# An antibody against the sulfur carrier subunit of molybdopterin synthase

The surface this antibody covered was a short loop between two helices, with a strand running alongside. It offered a lysine at one end, two acidic side chains at the other, and tyrosine, proline and tryptophan rings in between. It belonged to the molybdopterin synthase sulfur carrier subunit from Betaproteobacteria.

Target sequence: MHIQVKFFASLREKLGVSQMSLDLPHEVKTIGDLRLELAKYSPGWDEIFAPQQNMRAAQHQVMVESTTLLEDGAEIAFFPPVTGG

Starting antibody Fv: VH: DVQLQESGPSLVKPSQTLSLTCSVTGDSVTHNGWSWIRKFPGNRLEYMGFVNFNGIKYYNPSLKSRISITRDTSKNQYYLDLNSVTTEDTATYYCANVAGEYWGQGTLVTVSA VL: DIVLTQSPATLSVTPGNSVSLSCRASQSVSSSLHWYQQKSHESPRLLIKYASTLESGIPSRFSGSGSGTDFTLSINSVETEDFGMYFCQQRRTELVTFGGGTKLEIK

Modelled complex:
Amino acid sequence: MHIQVKFFASLREKLGVSQMSLDLPHEVKTIGDLRLELAKYSPGWDEIFAPQQNMRAAQHQVMVESTTLLEDGAEIAFFPPVTGG
Amino acid sequence: DVQLQESGPSLVKPSQTLSLTCSVTGDSVTHNGWSWIRKFPGNRLEYMGFVNFNGIKYYNPSLKSRISITRDTSKNQYYLDLNSVTTEDTATYYCANVAGEYWGQGTLVTVSA
Amino acid sequence: DIVLTQSPATLSVTPGNSVSLSCRASQSVSSSLHWYQQKSHESPRLLIKYASTLESGIPSRFSGSGSGTDFTLSINSVETEDFGMYFCQQRRTELVTFGGGTKLEIK
């Protein structure tokens, strides 16, 4: 599966990249799986993509949940958690 | 399935450069983070460094400017060069992806006169 | 450098009993703490990722707990195939570090 991933706001700054093109292993099927895959790409990304981080995602510009299936050729966007109060 | 295989010399003389190759099958060397790790006699593991998906590199400061990690995308391989070796560089050398899911079998390199 | 201190250095156990192995970090690594097994003449094998997530294919008798600085690997009902070295690893920073290991041996 081939996808394009974009990072916005403080994620871009923390990661040092704004976008990536990825060929994903067969077992990576959901947005949540993608986060765990991204955590493998550099040391220090573990904490950023950790499942307990309340990171938001969009697929083709539509906000999605971690259980949402990835589409081949998709554009995935990740946003930092909204700190609400 | 992803598989890693180390290759290179088993004996290197002091002051020479240790050069190892990791051959990767089942994934592109451009799609993951790839590490070199060594295990000294006495079971101490040391992370040597990595090259990431973008070709960006990081080296353990304890190795200073002696270490180089490079890759060749056309051969789907990545490499370790460790300059000016001493007997204290004797270890089993492993290639592995950053997440530690896949490891080569390890290669013992002895540095001896 | 983030120093990982594993204890005990050696743990002798009779098969069928349960054990816990400790890993303490010199500063918080949040959940970026991973556990490996290494048997003689084999490469390290990932057991637990992110402190508590069991790697696919690893028996359910292995479990991990902790966060921050104090982490535990537990083996419920040790089997003879479990003897060997166990290492913790942190990847919170680019300078990845390992603990000194715990040797699990037959009593």

All structures and outcomes here are computed predictions, untested by experiment. Antibody residues are marked VH or VL and numbered sequentially along each chain, while target residues carry no prefix.

At the start, VH F50, VH V98 and VL V96 surrounded P43 in the target loop, and VH F53 lay against M20, Y41 and W45. Salt bridges joined VH E101 to K40, VL R91 to D46, and VL R92 to E47.

## Around the loop from K40 to D46

The first variant combined VH G33K with VL S31D, and the predicted loss was large. VH G33 had only brushed K40 and Y41, as VL S31 had Q52. The new complex could not be placed reliably, so its contacts were unknown, though lysine may have needed more room than the glycine site allowed.

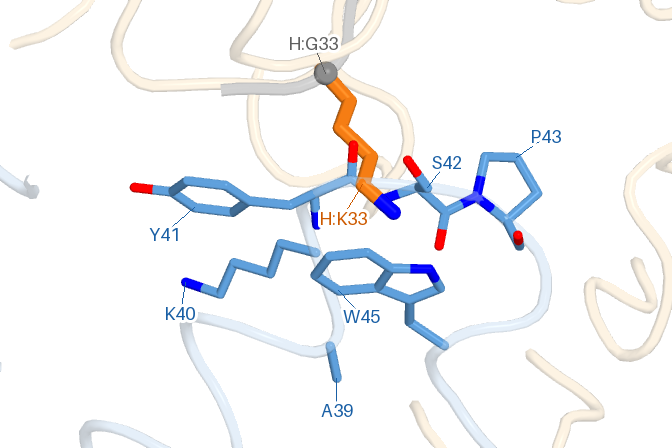
VH G33K is laid onto the earlier pose near K40, Y41 and S42, with the old side chain gray, the new one orange and target residues blue. Only one of the repeated predictions is pictured each time, with dashes for its possible hydrogen bonds; some don't hold up in repeat predictions, and the text doesn't count them.

Pairing VH G33D with VL R91Y was predicted to impair binding severely. VL R91 had rested against P43, formed a salt bridge with D46 and shared a backbone hydrogen bond with G44. Tyrosine could not supply that charge, but with no dependable pose, neither replacement could be singled out.

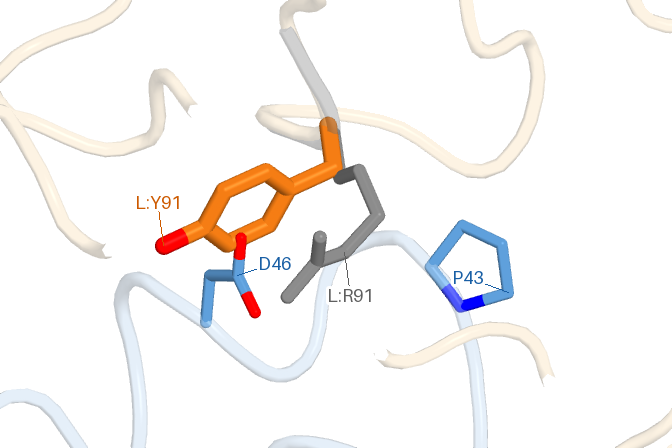
VL R91Y is laid onto the earlier pose beside P43 and D46.

With VH G55I, the modelled interface improved, and this variant became the running best. Neither glycine nor isoleucine kept up any contact with the target. Elsewhere, VH N52 gained a hydrogen bond to the Y41 backbone and VL Y50 reached A50 and P51, while backbone hydrogen bonds from VH H31 to Y41 and from VL R91 to G44 disappeared. The benefit may have been indirect, through a stiffer or reshaped CDR-H2.

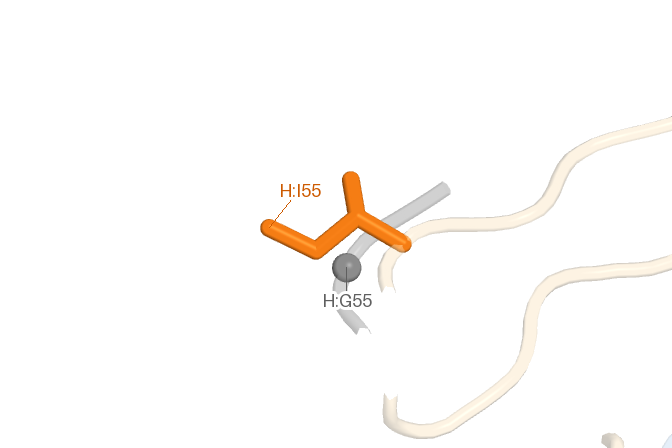
VH G55I is shown with no target residue near enough to draw.

## CDR-H1, CDR-L1 and the flanking helices

VH G33W alone brought a large predicted loss. In the running best, this glycine made a backbone-to-backbone hydrogen bond with K40, whereas tryptophan yielded no trustworthy arrangement. Such a close approach of main chains probably left little space for a side chain.

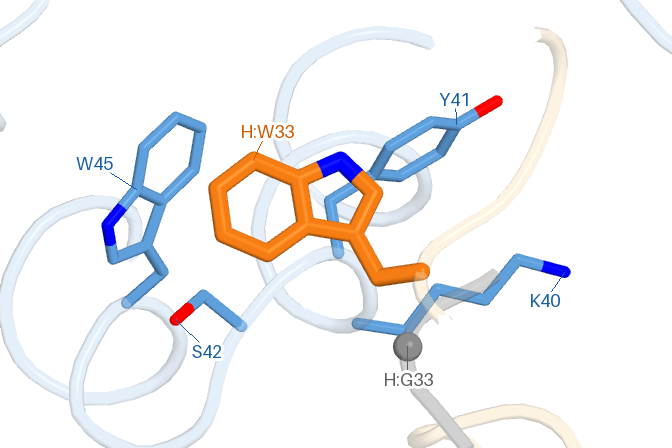
VH G33W appears with K40, Y41, S42 and W45.

For VH N32D with VL S31W, predicted affinity was lower. The aspartate settled against Y41, which asparagine had only grazed. The tryptophan exchanged serine's contact with Q52 for L36, A50 and P51, plus a hydrogen bond to the D46 backbone. Among other shifts, however, the bonds from VH G33 to K40 and from VH N52 to Y41 were lost, which may have outweighed the added packing.

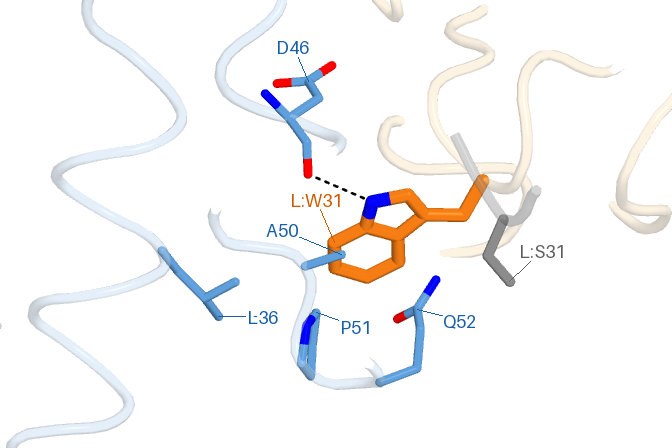
VL S31W is shown among L36, D46, A50, P51 and Q52.

When VH T30N accompanied VH G33K, the modelled interface deteriorated sharply. The original residues had used their backbones to hydrogen-bond with Y41 and K40, respectively. No credible pose emerged, consistent with crowding at VH 33, although the effect of VH T30N could not be separated.

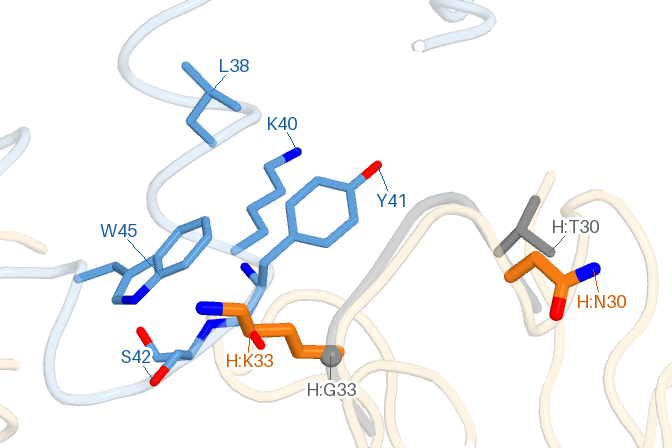
VH T30N and VH G33K are overlaid on the earlier pose near L38, K40 and Y41.

## The VH loops facing Y41 and S42

Together, VH F50I and VH N52Y were predicted to diminish binding greatly. The phenylalanine had covered S42 and P43, and the asparagine had bonded to the Y41 backbone. Removing a flat ring at one site and adding a bulky one nearby may have spoiled the fit, but the structure was too uncertain to tell.

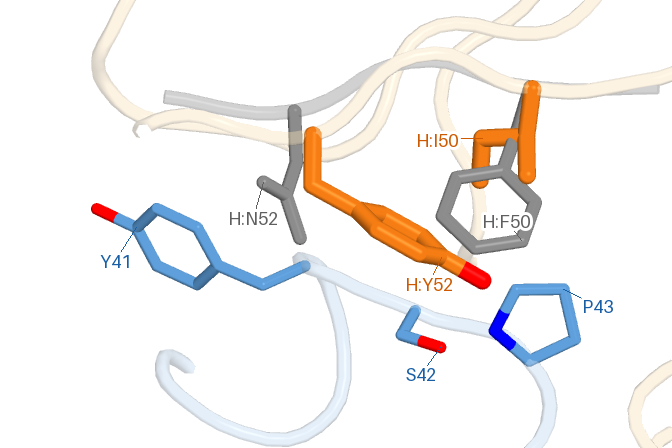
VH F50I and VH N52Y are laid onto the earlier pose with Y41, S42 and P43.

VH G33E plus VH N54A gave much lower predicted affinity. VH N54 had only skimmed V17, while VH G33 had held the backbone of K40. That made glutamate the likelier cause, though there was no reliable complex to inspect.

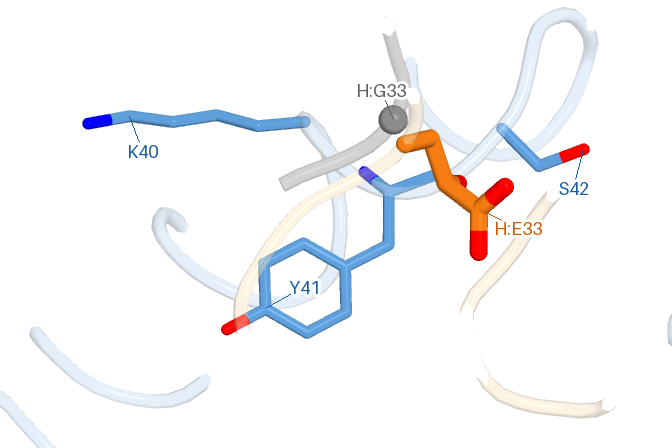
VH G33E is drawn beside K40, Y41 and S42.

The combination of VH H31R and VH N52Q produced a predicted gain, and both replacements were carried forward. Arginine kept histidine's packing against D23 and its hydrogen bond to that residue's backbone. Glutamine, one methylene longer than asparagine, traded the bond to the Y41 backbone for packing against Y41 and a hydrogen bond to S42. Meanwhile, VL Y50 let go of A50 and P51. Glutamine's reach plausibly helped, but it was not tested alone.

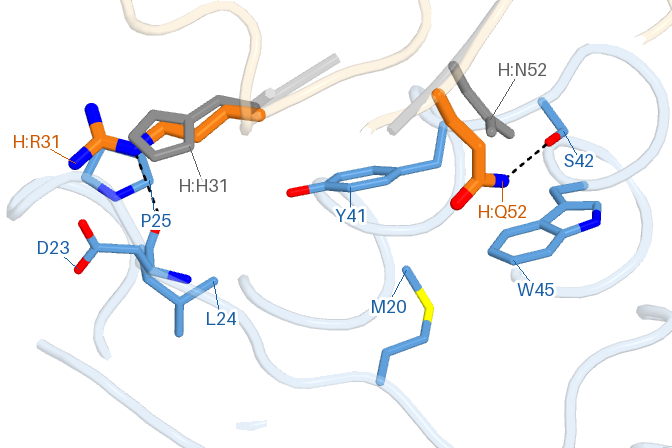
VH H31R and VH N52Q appear with target residues including D23, Y41 and S42.

Under VH G33Y, the modelled interface deteriorated badly. Glycine's backbone bond to K40 gave way to a complex with no well-defined pose. Basic, acidic and aromatic residues had now fared alike here, suggesting that size mattered more than charge.

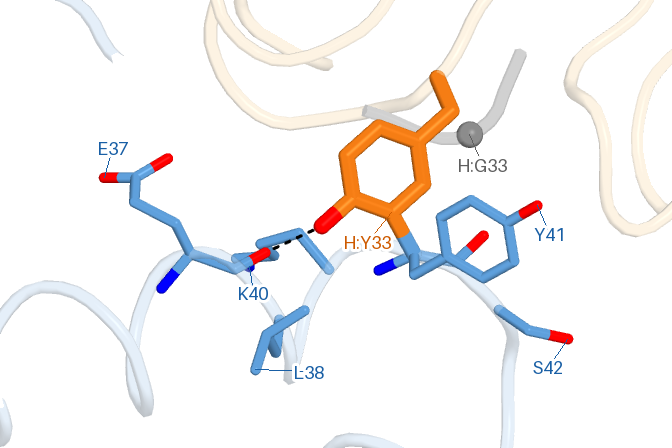
VH G33Y is shown near E37, L38, K40, Y41 and S42.

Next came VH R31S with VH F50Y, a large predicted loss. The short serine gave up arginine's hold on D23 and merely brushed Y41. Tyrosine kept phenylalanine's contact with P43 but not with S42. The bond from VH G33 to K40 also vanished, as did the contact of VH Y47 with P43. Either the lost reach or the added hydroxyl could have been responsible.

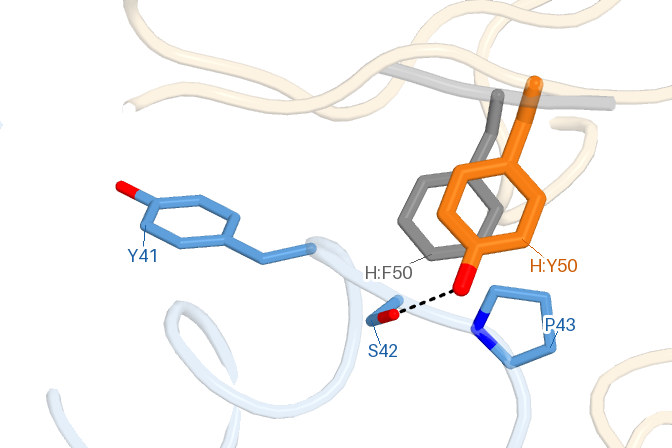
VH F50Y is drawn with Y41, S42 and P43.

## From E37 across the loop to E47

VH N32H with VL S32Y was predicted to boost binding greatly, and both joined the running best. Where asparagine had hardly met K40 and Y41, histidine nestled against both and against E37. It also hydrogen-bonded to E37 and, through its backbone, to Y41. The tyrosine gave up serine's hydrogen bond to D46 but lay across both D46 and E47.

Nearby, VH R31 swapped its bond to the D23 backbone for a salt bridge with E37. The two rings seemed to fill underused space on either side of the loop, though their separate contributions remained unknown.

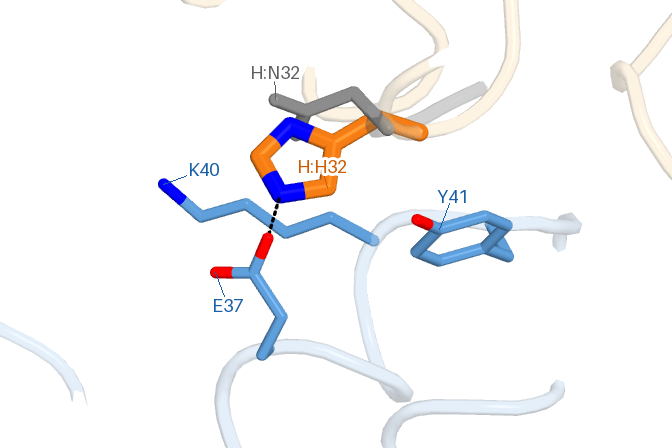
VH N32H is shown with E37, K40 and Y41.

After the single replacement VH Q52L, predicted affinity was far lower. Leucine still touched Y41 and added W45, but it could not make glutamine's hydrogen bond to S42. VH R31 also lost its salt bridge to E37, and VH H32 lost its contacts there. A polar amide at VH 52 may therefore have helped align the neighbouring CDR-H1.

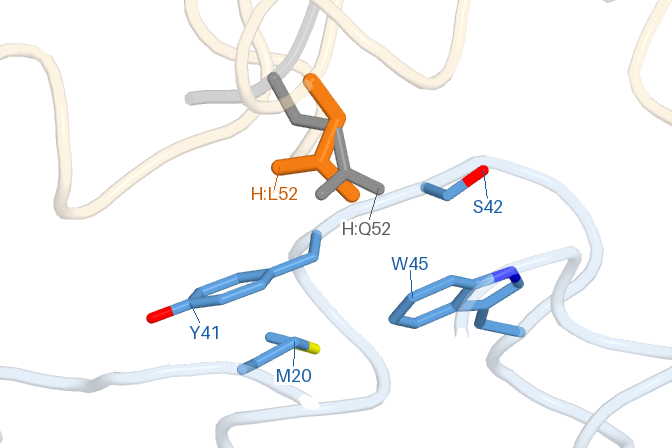
VH Q52L appears among M20, Y41, S42 and W45.

Combining VH Q52N with VH V98F was predicted to impair binding heavily. Glutamine had engaged Y41 and S42, and valine had sat against S42 and P43, but the variant could not be positioned with confidence. Since earlier designs had accommodated asparagine, crowding by phenylalanine seemed the more probable explanation.

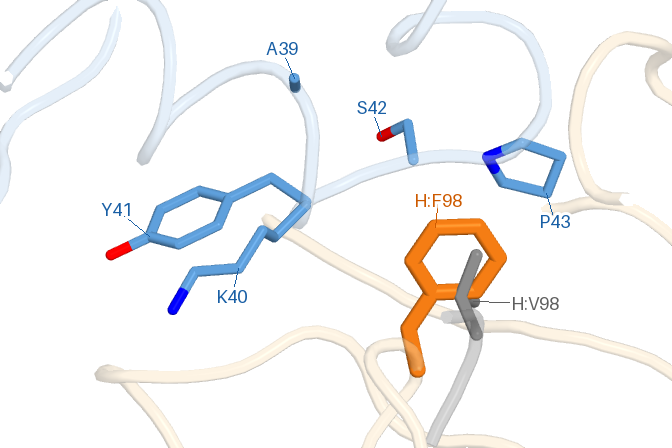
VH V98F is drawn near A39, K40, Y41, S42 and P43.

VL Y50F with VL T93Y resulted in a predicted loss. Phenylalanine stayed against D46 but lacked the hydroxyl that had hydrogen-bonded to it. At VL 93, tyrosine only grazed P43, as threonine had. VH R31 also moved its salt bridge from E37 to D23. The missing hydroxyl was a plausible cause, though not an isolated one.

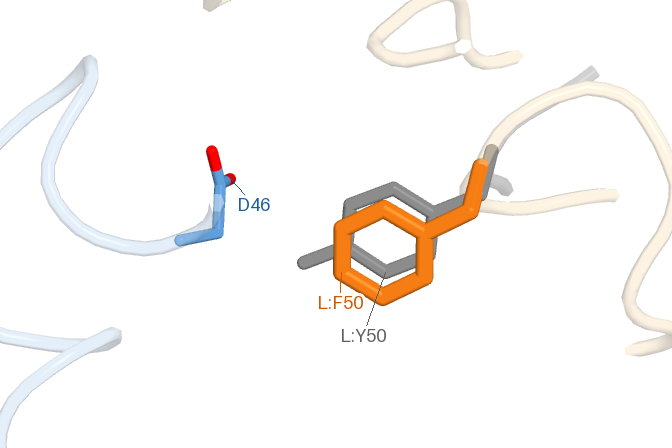
VL Y50F is shown beside D46.

## The whole interface

The best design carried VH H31R, VH N32H, VH N52Q, VH G55I and VL S32Y. Its interface was modelled with confidence and represented a large predicted gain over the start.

Its sequence: VH: DVQLQESGPSLVKPSQTLSLTCSVTGDSVTRHGWSWIRKFPGNRLEYMGFVQFNIIKYYNPSLKSRISITRDTSKNQYYLDLNSVTTEDTATYYCANVAGEYWGQGTLVTVSA VL: DIVLTQSPATLSVTPGNSVSLSCRASQSVSSYLHWYQQKSHESPRLLIKYASTLESGIPSRFSGSGSGTDFTLSINSVETEDFGMYFCQQRRTELVTFGGGTKLEIK

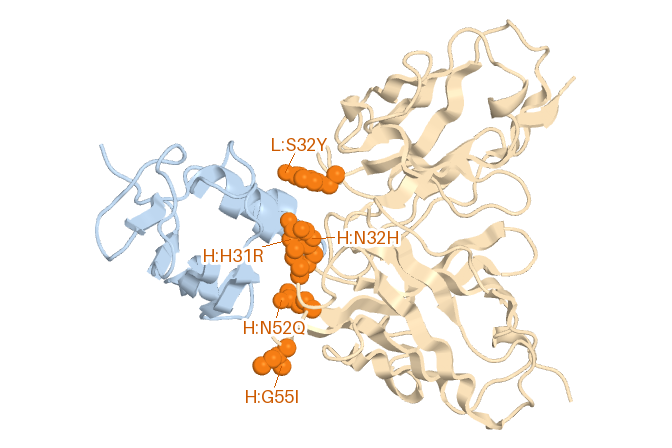
The whole final complex shows the target in pale blue, the binder in pale orange and the side chains that differ from the start as orange spheres.

The predictions favored a snug nonpolar cradle for P43, built from VH F50, VH V98 and VL V96, along with glycine at VH 33 against the K40 backbone. Around that centre, they favored side chains able both to pack and to hydrogen-bond: histidine at VH 32 for E37 and Y41, glutamine at VH 52 for Y41 and S42, and tyrosine at VL 50 for D46. VL Y32 covered D46 and E47, and VH I56 met V17 and W45. Complementary charges completed the rim, with VH R31 at E37, VH E101 at K40 and VL R92 at E47.

The clearest things to avoid were bulky residues at VH 33 and leucine in place of the amide at VH 52. Paired replacements also cautioned, less directly, against altering VH F50, enlarging VH V98 or removing the hydroxyl of VL Y50. Overall, the predictions favored added contact at the edges when the close backbone approach to K40 was preserved.